The surface this antibody Fv covers on the HicB-like antitoxin domain protein from Bacillales combines helices rich in acidic residues with strands that expose several hydrophobic side chains. Broadly, the heavy chain (HC) lies over the helices and the light chain (LC) over the strands. All structures and binding outcomes here are computational estimates, and none has been measured.

Target sequence: MAVYQFYAIIQKVEEDDCYIVTFPDLDNCFTQGYTLVEAVEMAEDVLLTMLDYMEDVGEDIPAASSVEKLKDILPNGASLVNIEIDTDTLT

Starting design: VH: QVQLVQSGAEVKKPGASVKVSCKGSGYDFIRARMHWVRQAPGQRLEWIGEISPKILVTKYNQKFKGRVTLTVDISASTAYMELSSLRSEDTAVYYCAREAYQRGFDIWGQGTLVTVSS VL: DVVMTQSPLSLPVTPGEPASISCRSSQSFDPRIADLGLNWYLQKPGQSPQLLIYGASRRYSGVPDRFSGSGSGTDFTLKISRVEAEDVGVYYCMQSGQLPPTFGQGTKVEIK

Structure prediction before any mutation:
Amino acid sequence: MAVYQFYAIIQKVEEDDCYIVTFPDLDNCFTQGYTLVEAVEMAEDVLLTMLDYMEDVGEDIPAASSVEKLKDILPNGASLVNIEIDTDTLT
Amino acid sequence: QVQLVQSGAEVKKPGASVKVSCKGSGYDFIRARMHWVRQAPGQRLEWIGEISPKILVTKYNQKFKGRVTLTVDISASTAYMELSSLRSEDTAVYYCAREAYQRGFDIWGQGTLVTVSS
Amino acid sequence: DVVMTQSPLSLPVTPGEPASISCRSSQSFDPRIADLGLNWYLQKPGQSPQLLIYGASRRYSGVPDRFSGSGSGTDFTLKISRVEAEDVGVYYCMQSGQLPPTFGQGTKVEIK
């Protein structure tokens, strides 16, 4: 149980009028929001849920990539958002 | 064992509201999002919305145009779906479903039949 | 909304034979999420849906290995390598890559 920080990639999807959130360092970790604010809230929620699960079952949590690494793969028009969560807040 | 147990069947008149409960057990209620899905007779499953009990954020299918409200009572490990301004087309079985760990809807309630008739 | 189209809608099968169900989306998903939001459910007669496959190809815990999922982009497939009597019911694909999540029409699998 610890404090974690991971970058999320948040990008607007023009066709569906929503924002998609992905975590480049975490497999199968994504969410959406109808607004940017909602997308950030959902990013916090999904990250906390995923990391809490990984702690509970003893899966290895990868090291977060640096912003410098992630800028090389950032799609045009997308944002990198640092998401901080503390898995102790669920107890 | 993880379970979702829903409230019993309801019969309503058009224009009324219905509130369906979904009690979770066997897991930490605030750590999983709760979804609501319905199935009208002979029709496909249809997503209604979701709520995160931890941060109390809701998302709704716009088809319901503000007729649906999702809430939780964390101390009772219970989620609620209220659907207002009922129409005959709202006759369906309503399910709650847990989304655990980005692995789809892994646990479903038994379903609640809501019948809307004159 | 993303429309999910299943084929066939009815699938009579002989026990022990393979079965295949197709699911197509009306739009491609964002490449970064690709297949991550594509799930398959089975609704047995008189029961709630149960999760079979998530992330297009990952079997949920306890699901027999005769079930497999594949596909990407707009075309997805569920295969049952050898159908058993307990596999009867309606199979649904669902996408949760874009809002709102949407389901296919269902494919009724039954013993002929």

Numbering runs sequentially along each chain. Binder residues carry HC or LC, and all others belong to the target. Each candidate is built on and compared with the template, the best design so far.

HC Ile30Met, in CDR-H1, leaves predicted binding about the same. Isoleucine rests against target Leu90, whereas methionine finds no lasting partner. Hydrogen bonds appear elsewhere, to Asp16 and the Thr89 backbone, without net benefit. The starting design remains the template.

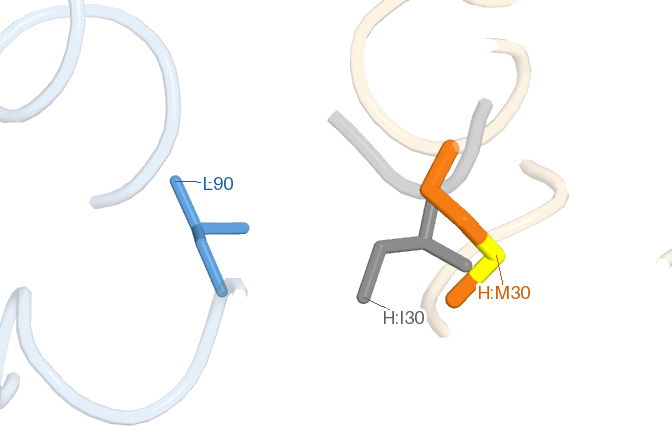
HC Ile30Met is shown near target Leu90, with the old side chain in gray, the new one in orange and the target in blue. Throughout, dashed lines are the polar contacts of just the one model drawn; only those that persist from model to model count as bonds in the text.

HC Arg33Val, also in CDR-H1, is predicted to be neutral and is not kept. Arginine forms a hydrogen bond to Thr31, lies against Met42 and makes a salt bridge with Asp45, while valine only grazes Asp45. The cost of stripping water from arginine's charge may offset what its contacts provide.

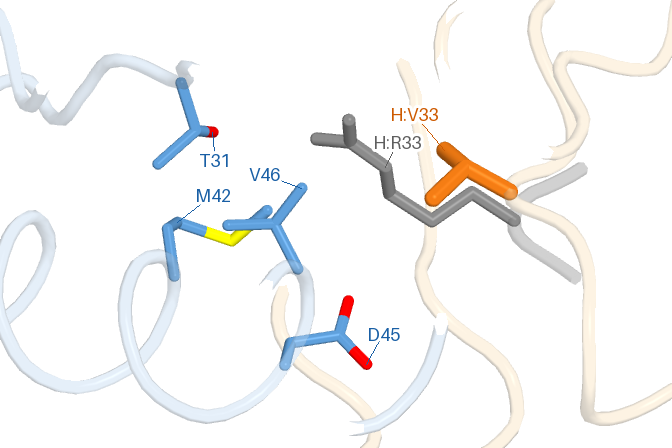
HC Arg33Val is shown with target Thr31, Met42, Asp45 and Val46.

LC Gln98Leu, in CDR-L3, brings a large predicted gain. Glutamine lies against Asp16, whereas leucine reaches Val13 on a target strand, and LC Gln27 gains a hydrogen bond to Asp16. A nonpolar side chain probably shields this hydrophobic spot better than an amide does. This candidate becomes the template.

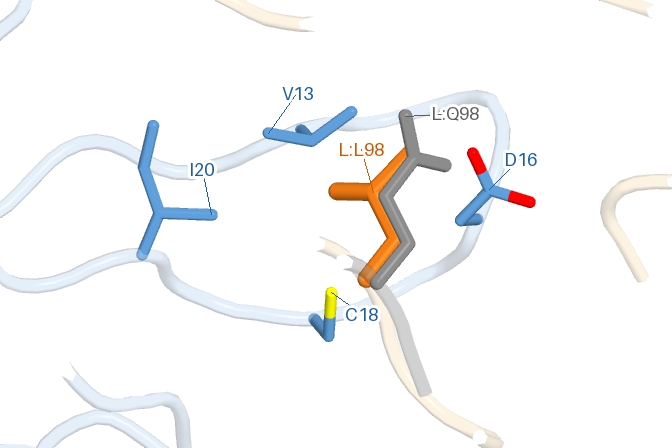
LC Gln98Leu is shown with target Val13, Asp16, Cys18 and Ile20.

Next door, LC Leu99Val is predicted to impair binding. Leucine spans Cys18, Gln32, Gly33 and Tyr34, and the shorter valine misses Gly33. Links from LC Arg32 to Gln11 and LC Arg58 to Asp27 also disappear, although HC Lys59 gains contacts. Leucine's reach seems useful, and it stays.

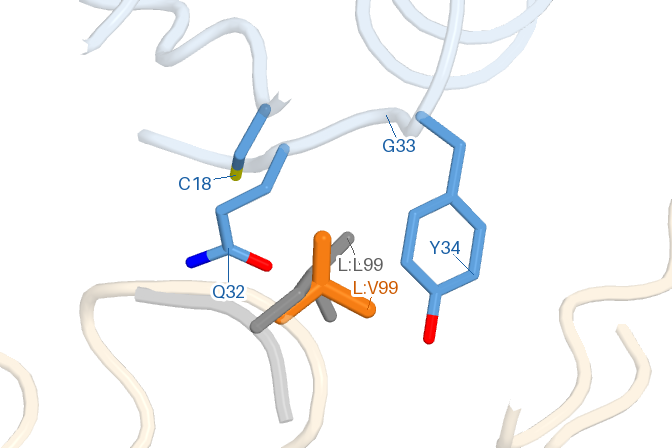
LC Leu99Val is shown with target Cys18, Gln32, Gly33 and Tyr34.

HC Tyr101His, in CDR-H3, gives a large predicted loss and is dropped. The tyrosine sits against target Tyr53, a contact that a smaller, more polar ring may struggle to replace. The mutant complex cannot be placed reliably, so this explanation is tentative.

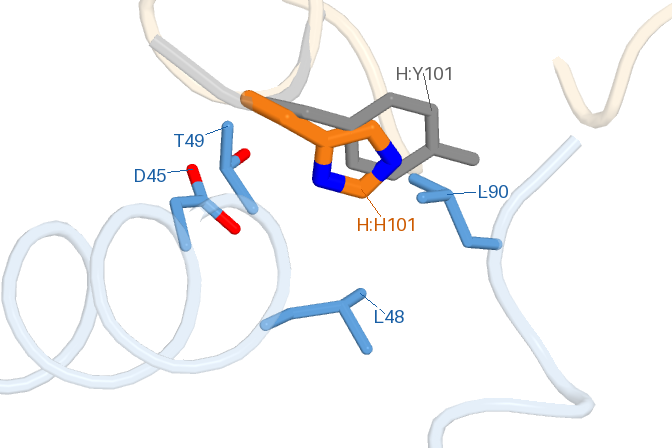
HC Tyr101His is shown with target Asp45, Leu48, Thr49 and Leu90, the old binder overlaid on the new pose.

At the adjacent position, HC Gln102His is predicted to impair binding greatly. Both residues touch Val46 and Met50 and bond to Asn28 through their backbone, but histidine loses glutamine's hydrogen bond to the Phe30 backbone. The LC Arg32 bond to Gln11 also goes. A rigid ring may fit poorly where a flexible amide sits, and glutamine is retained.

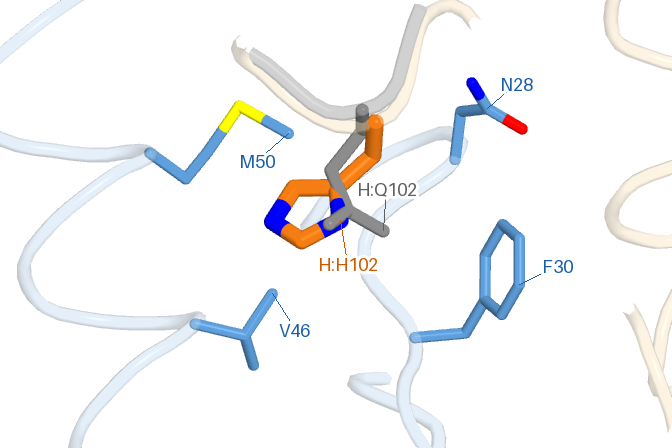
HC Gln102His is shown with target Asn28, Phe30, Val46 and Met50.

Predicted binding hardly moves with the framework mutation LC Tyr54His. Tyrosine only brushes Asn28, and histidine has no stable contact, consistent with a peripheral position. Elsewhere, packing against Tyr34 and Asp16 is added while the salt bridge to Asp27 is lost. The template is unchanged.

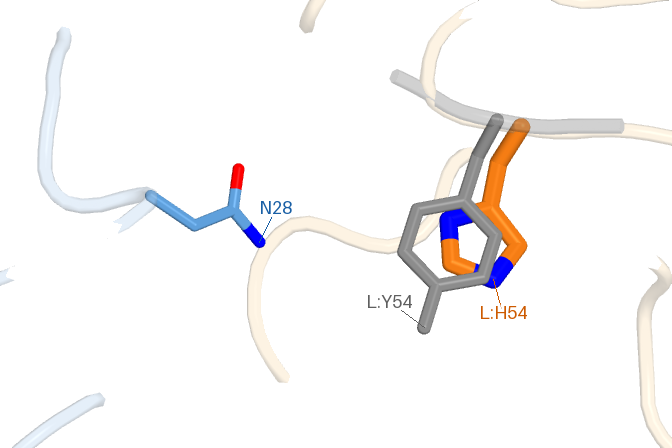
LC Tyr54His is shown with target Asn28.

LC Gly97Leu, in CDR-L3, is predicted to improve binding. The backbone hydrogen bond to Gln32 survives, and the new side chain meets Ile20, plausibly covering hydrophobic surface that glycine leaves open. Meanwhile CDR-H2 gives up several polar contacts and gains packing against Glu38 and Tyr34. The mutation joins LC Gln98Leu in the template.

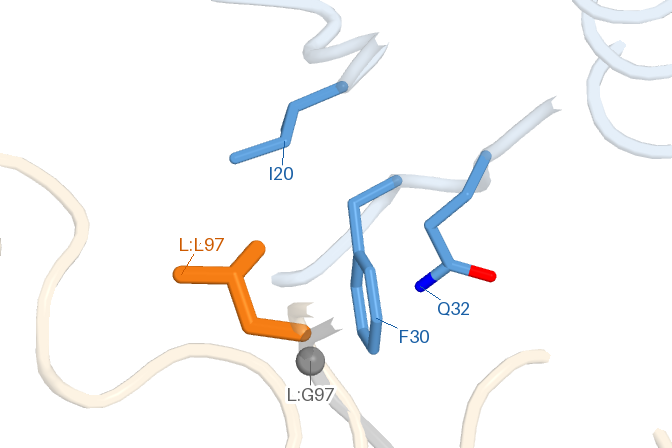
LC Gly97Leu is shown with target Ile20, Phe30 and Gln32.

LC Arg58His, in CDR-L2, makes little predicted difference and is set aside. A hydrogen bond to Asp27 replaces the salt bridge, suggesting that a polar partner is enough for this loop residue.

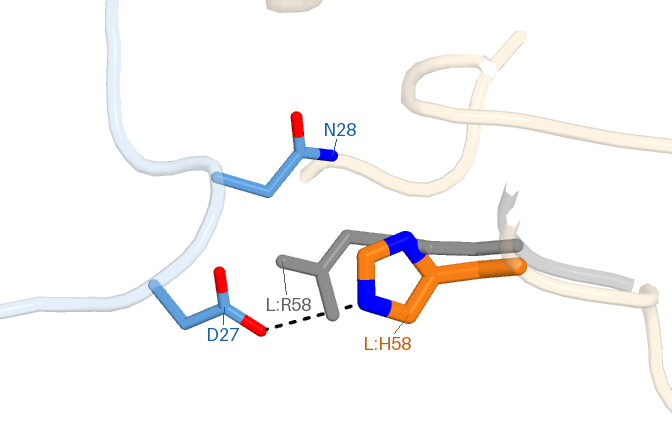
LC Arg58His is shown with target Asp27 and Asn28.

On the current template, HC Ile30Met again leaves predicted binding level and is not adopted. Isoleucine now only skims Leu90, so little seems to be lost when methionine fails to engage the target.

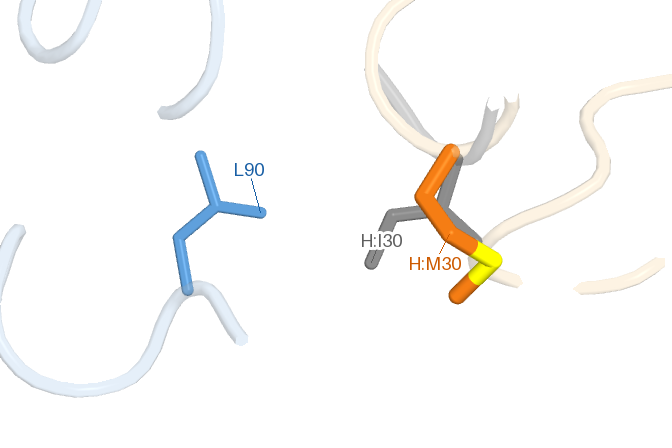
HC Ile30Met is shown on this template with target Leu90.

HC Arg33Phe produces a large predicted loss. Phenylalanine lies against Met42, Asp45 and Val46 but gives up the hydrogen bond to Thr31, and CDR-L1 loses contacts with Ile73 and Asn28. Valine also lacks the Thr31 bond yet is tolerated on the starting design, so the bulky, rigid ring is the likelier problem. Arginine stays.

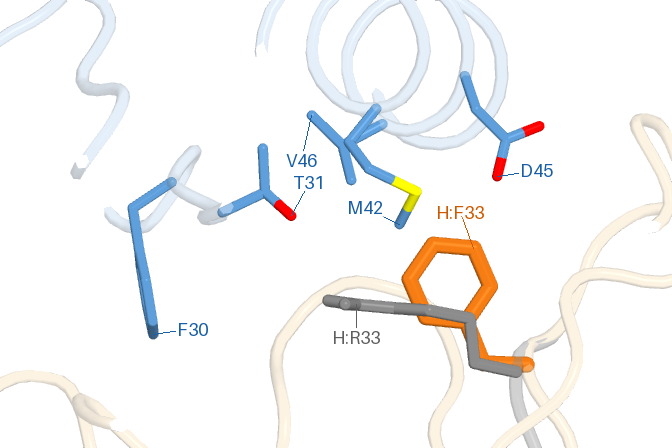
HC Arg33Phe is shown with target Phe30, Thr31, Met42, Asp45 and Val46.

HC Gln102Tyr is predicted to impair binding severely and is discarded. In the template, glutamine fits against Cys29 and Met50 and bonds to the Phe30 backbone. The tyrosine complex is too uncertain for its contacts to be read, but together with histidine it suggests that this site accommodates rings poorly.

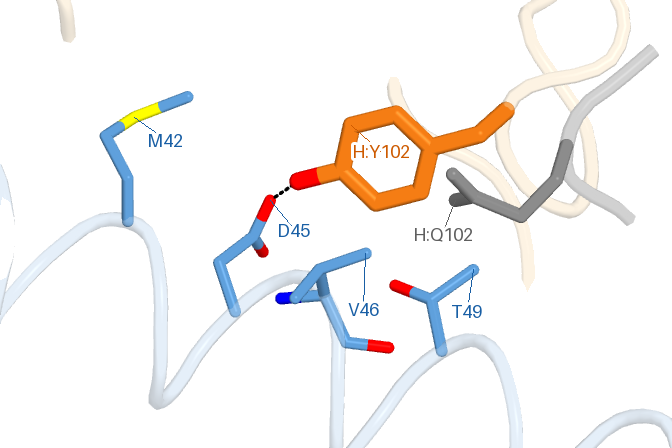
HC Gln102Tyr is shown with target Met42, Asp45, Val46 and Thr49, the old binder overlaid on the new pose.

LC Arg32Phe, in CDR-L1, yields a predicted gain and enters the template. Arginine bonds to the Ile73 backbone, whereas phenylalanine has no persistent target contact, so local contacts do not explain the result. The effect may be indirect: CDR-H3 gains packing against Phe30, Val46 and Thr49, although hydrogen bonds to Thr31 and the Phe30 backbone are lost.

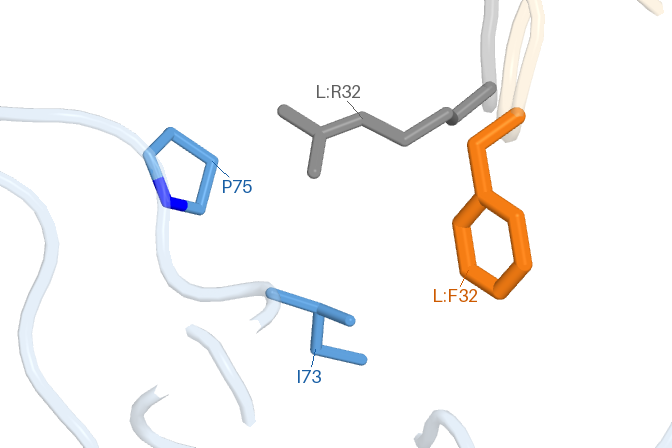
LC Arg32Phe is shown with target Ile73 and Pro75.

With HC Arg31Ser, in CDR-H1, comes a predicted loss. Arginine forms salt bridges with Asp52 and Asp56 on a target helix, while the short, neutral serine just grazes Thr49. Losing the charge pairing is the likely cause, and the mutation is dropped.

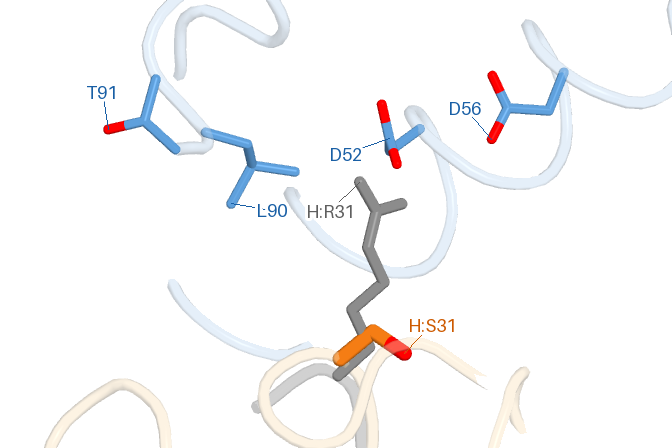
HC Arg31Ser is shown with target Asp52, Asp56, Leu90 and Thr91.

HC Arg31Lys holds predicted binding steady. Lysine preserves the salt bridges to Asp52 and Asp56 and also touches Leu90. Read alongside serine, this suggests that a long, positive side chain matters more than its exact identity. The template keeps arginine.

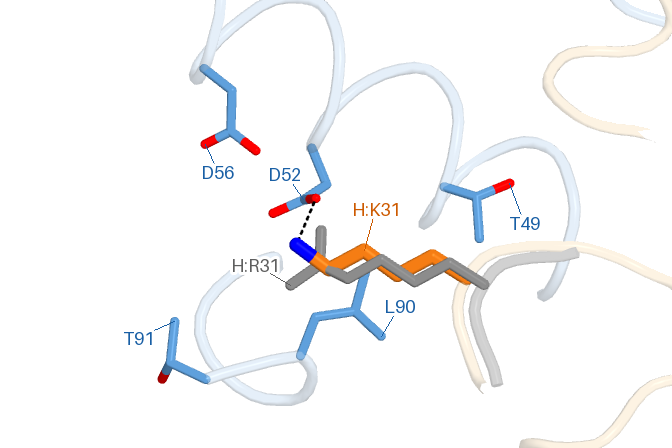
HC Arg31Lys is shown with target Thr49, Asp52, Asp56 and Leu90.

LC Gly37Asn, in CDR-L1, is predicted to impair binding and is not kept. Glycine scarcely meets Phe30. Asparagine settles against it, but LC Leu36 and HC Gln102 stop packing there, although the latter regains its bond to the Phe30 backbone. The added side chain may displace better partners.

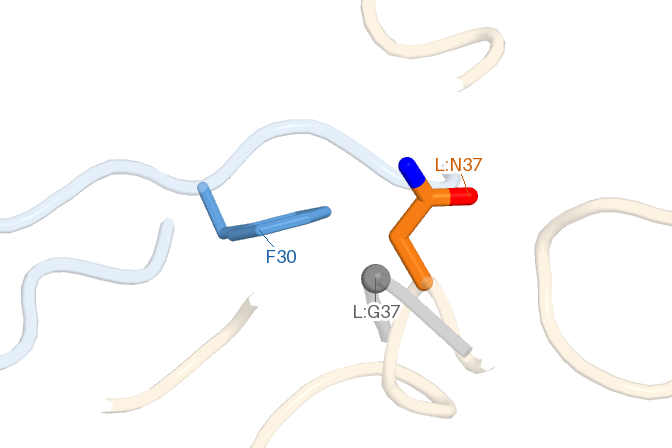
LC Gly37Asn is shown with target Phe30.

The best design overall is LC Arg32Phe/Gly97Leu/Gln98Leu with an unchanged HC. It shows a large predicted gain over the start, and its interface is modelled with confidence.

Final design: VH: QVQLVQSGAEVKKPGASVKVSCKGSGYDFIRARMHWVRQAPGQRLEWIGEISPKILVTKYNQKFKGRVTLTVDISASTAYMELSSLRSEDTAVYYCAREAYQRGFDIWGQGTLVTVSS VL: DVVMTQSPLSLPVTPGEPASISCRSSQSFDPFIADLGLNWYLQKPGQSPQLLIYGASRRYSGVPDRFSGSGSGTDFTLKISRVEAEDVGVYYCMQSLLLPPTFGQGTKVEIK

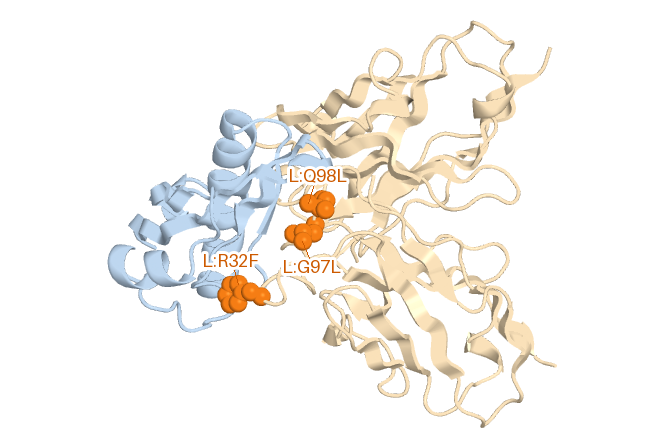
The whole final complex is shown with the target in pale blue, the binder in pale orange and the side chains that differ from the start as orange spheres.

Against this target, the predictions favor hydrophobic coverage of the strands by CDR-L3. LC Leu97 covers Ile20 and Phe30, LC Leu98 covers Val13, Cys18 and Ile20, and LC Leu99 extends to Gly33 and Tyr34, while the loop's backbone bonds to Gln32. They also favor phenylalanine over arginine at LC 32, for reasons that remain unclear.

Over the helices, the predictions favor arginine or lysine at HC 31 facing Asp52 and Asp56, tyrosine at HC 101 against Tyr53, and glutamine at HC 102 between Phe30 and Val46. HC 30, LC 54 and LC 58 tolerate the substitutions tried. The changes to avoid, on these predictions, are rings at HC 33 or HC 102, histidine at HC 101, a short neutral residue at HC 31, shortening LC Leu99 to valine, and asparagine in place of LC Gly37.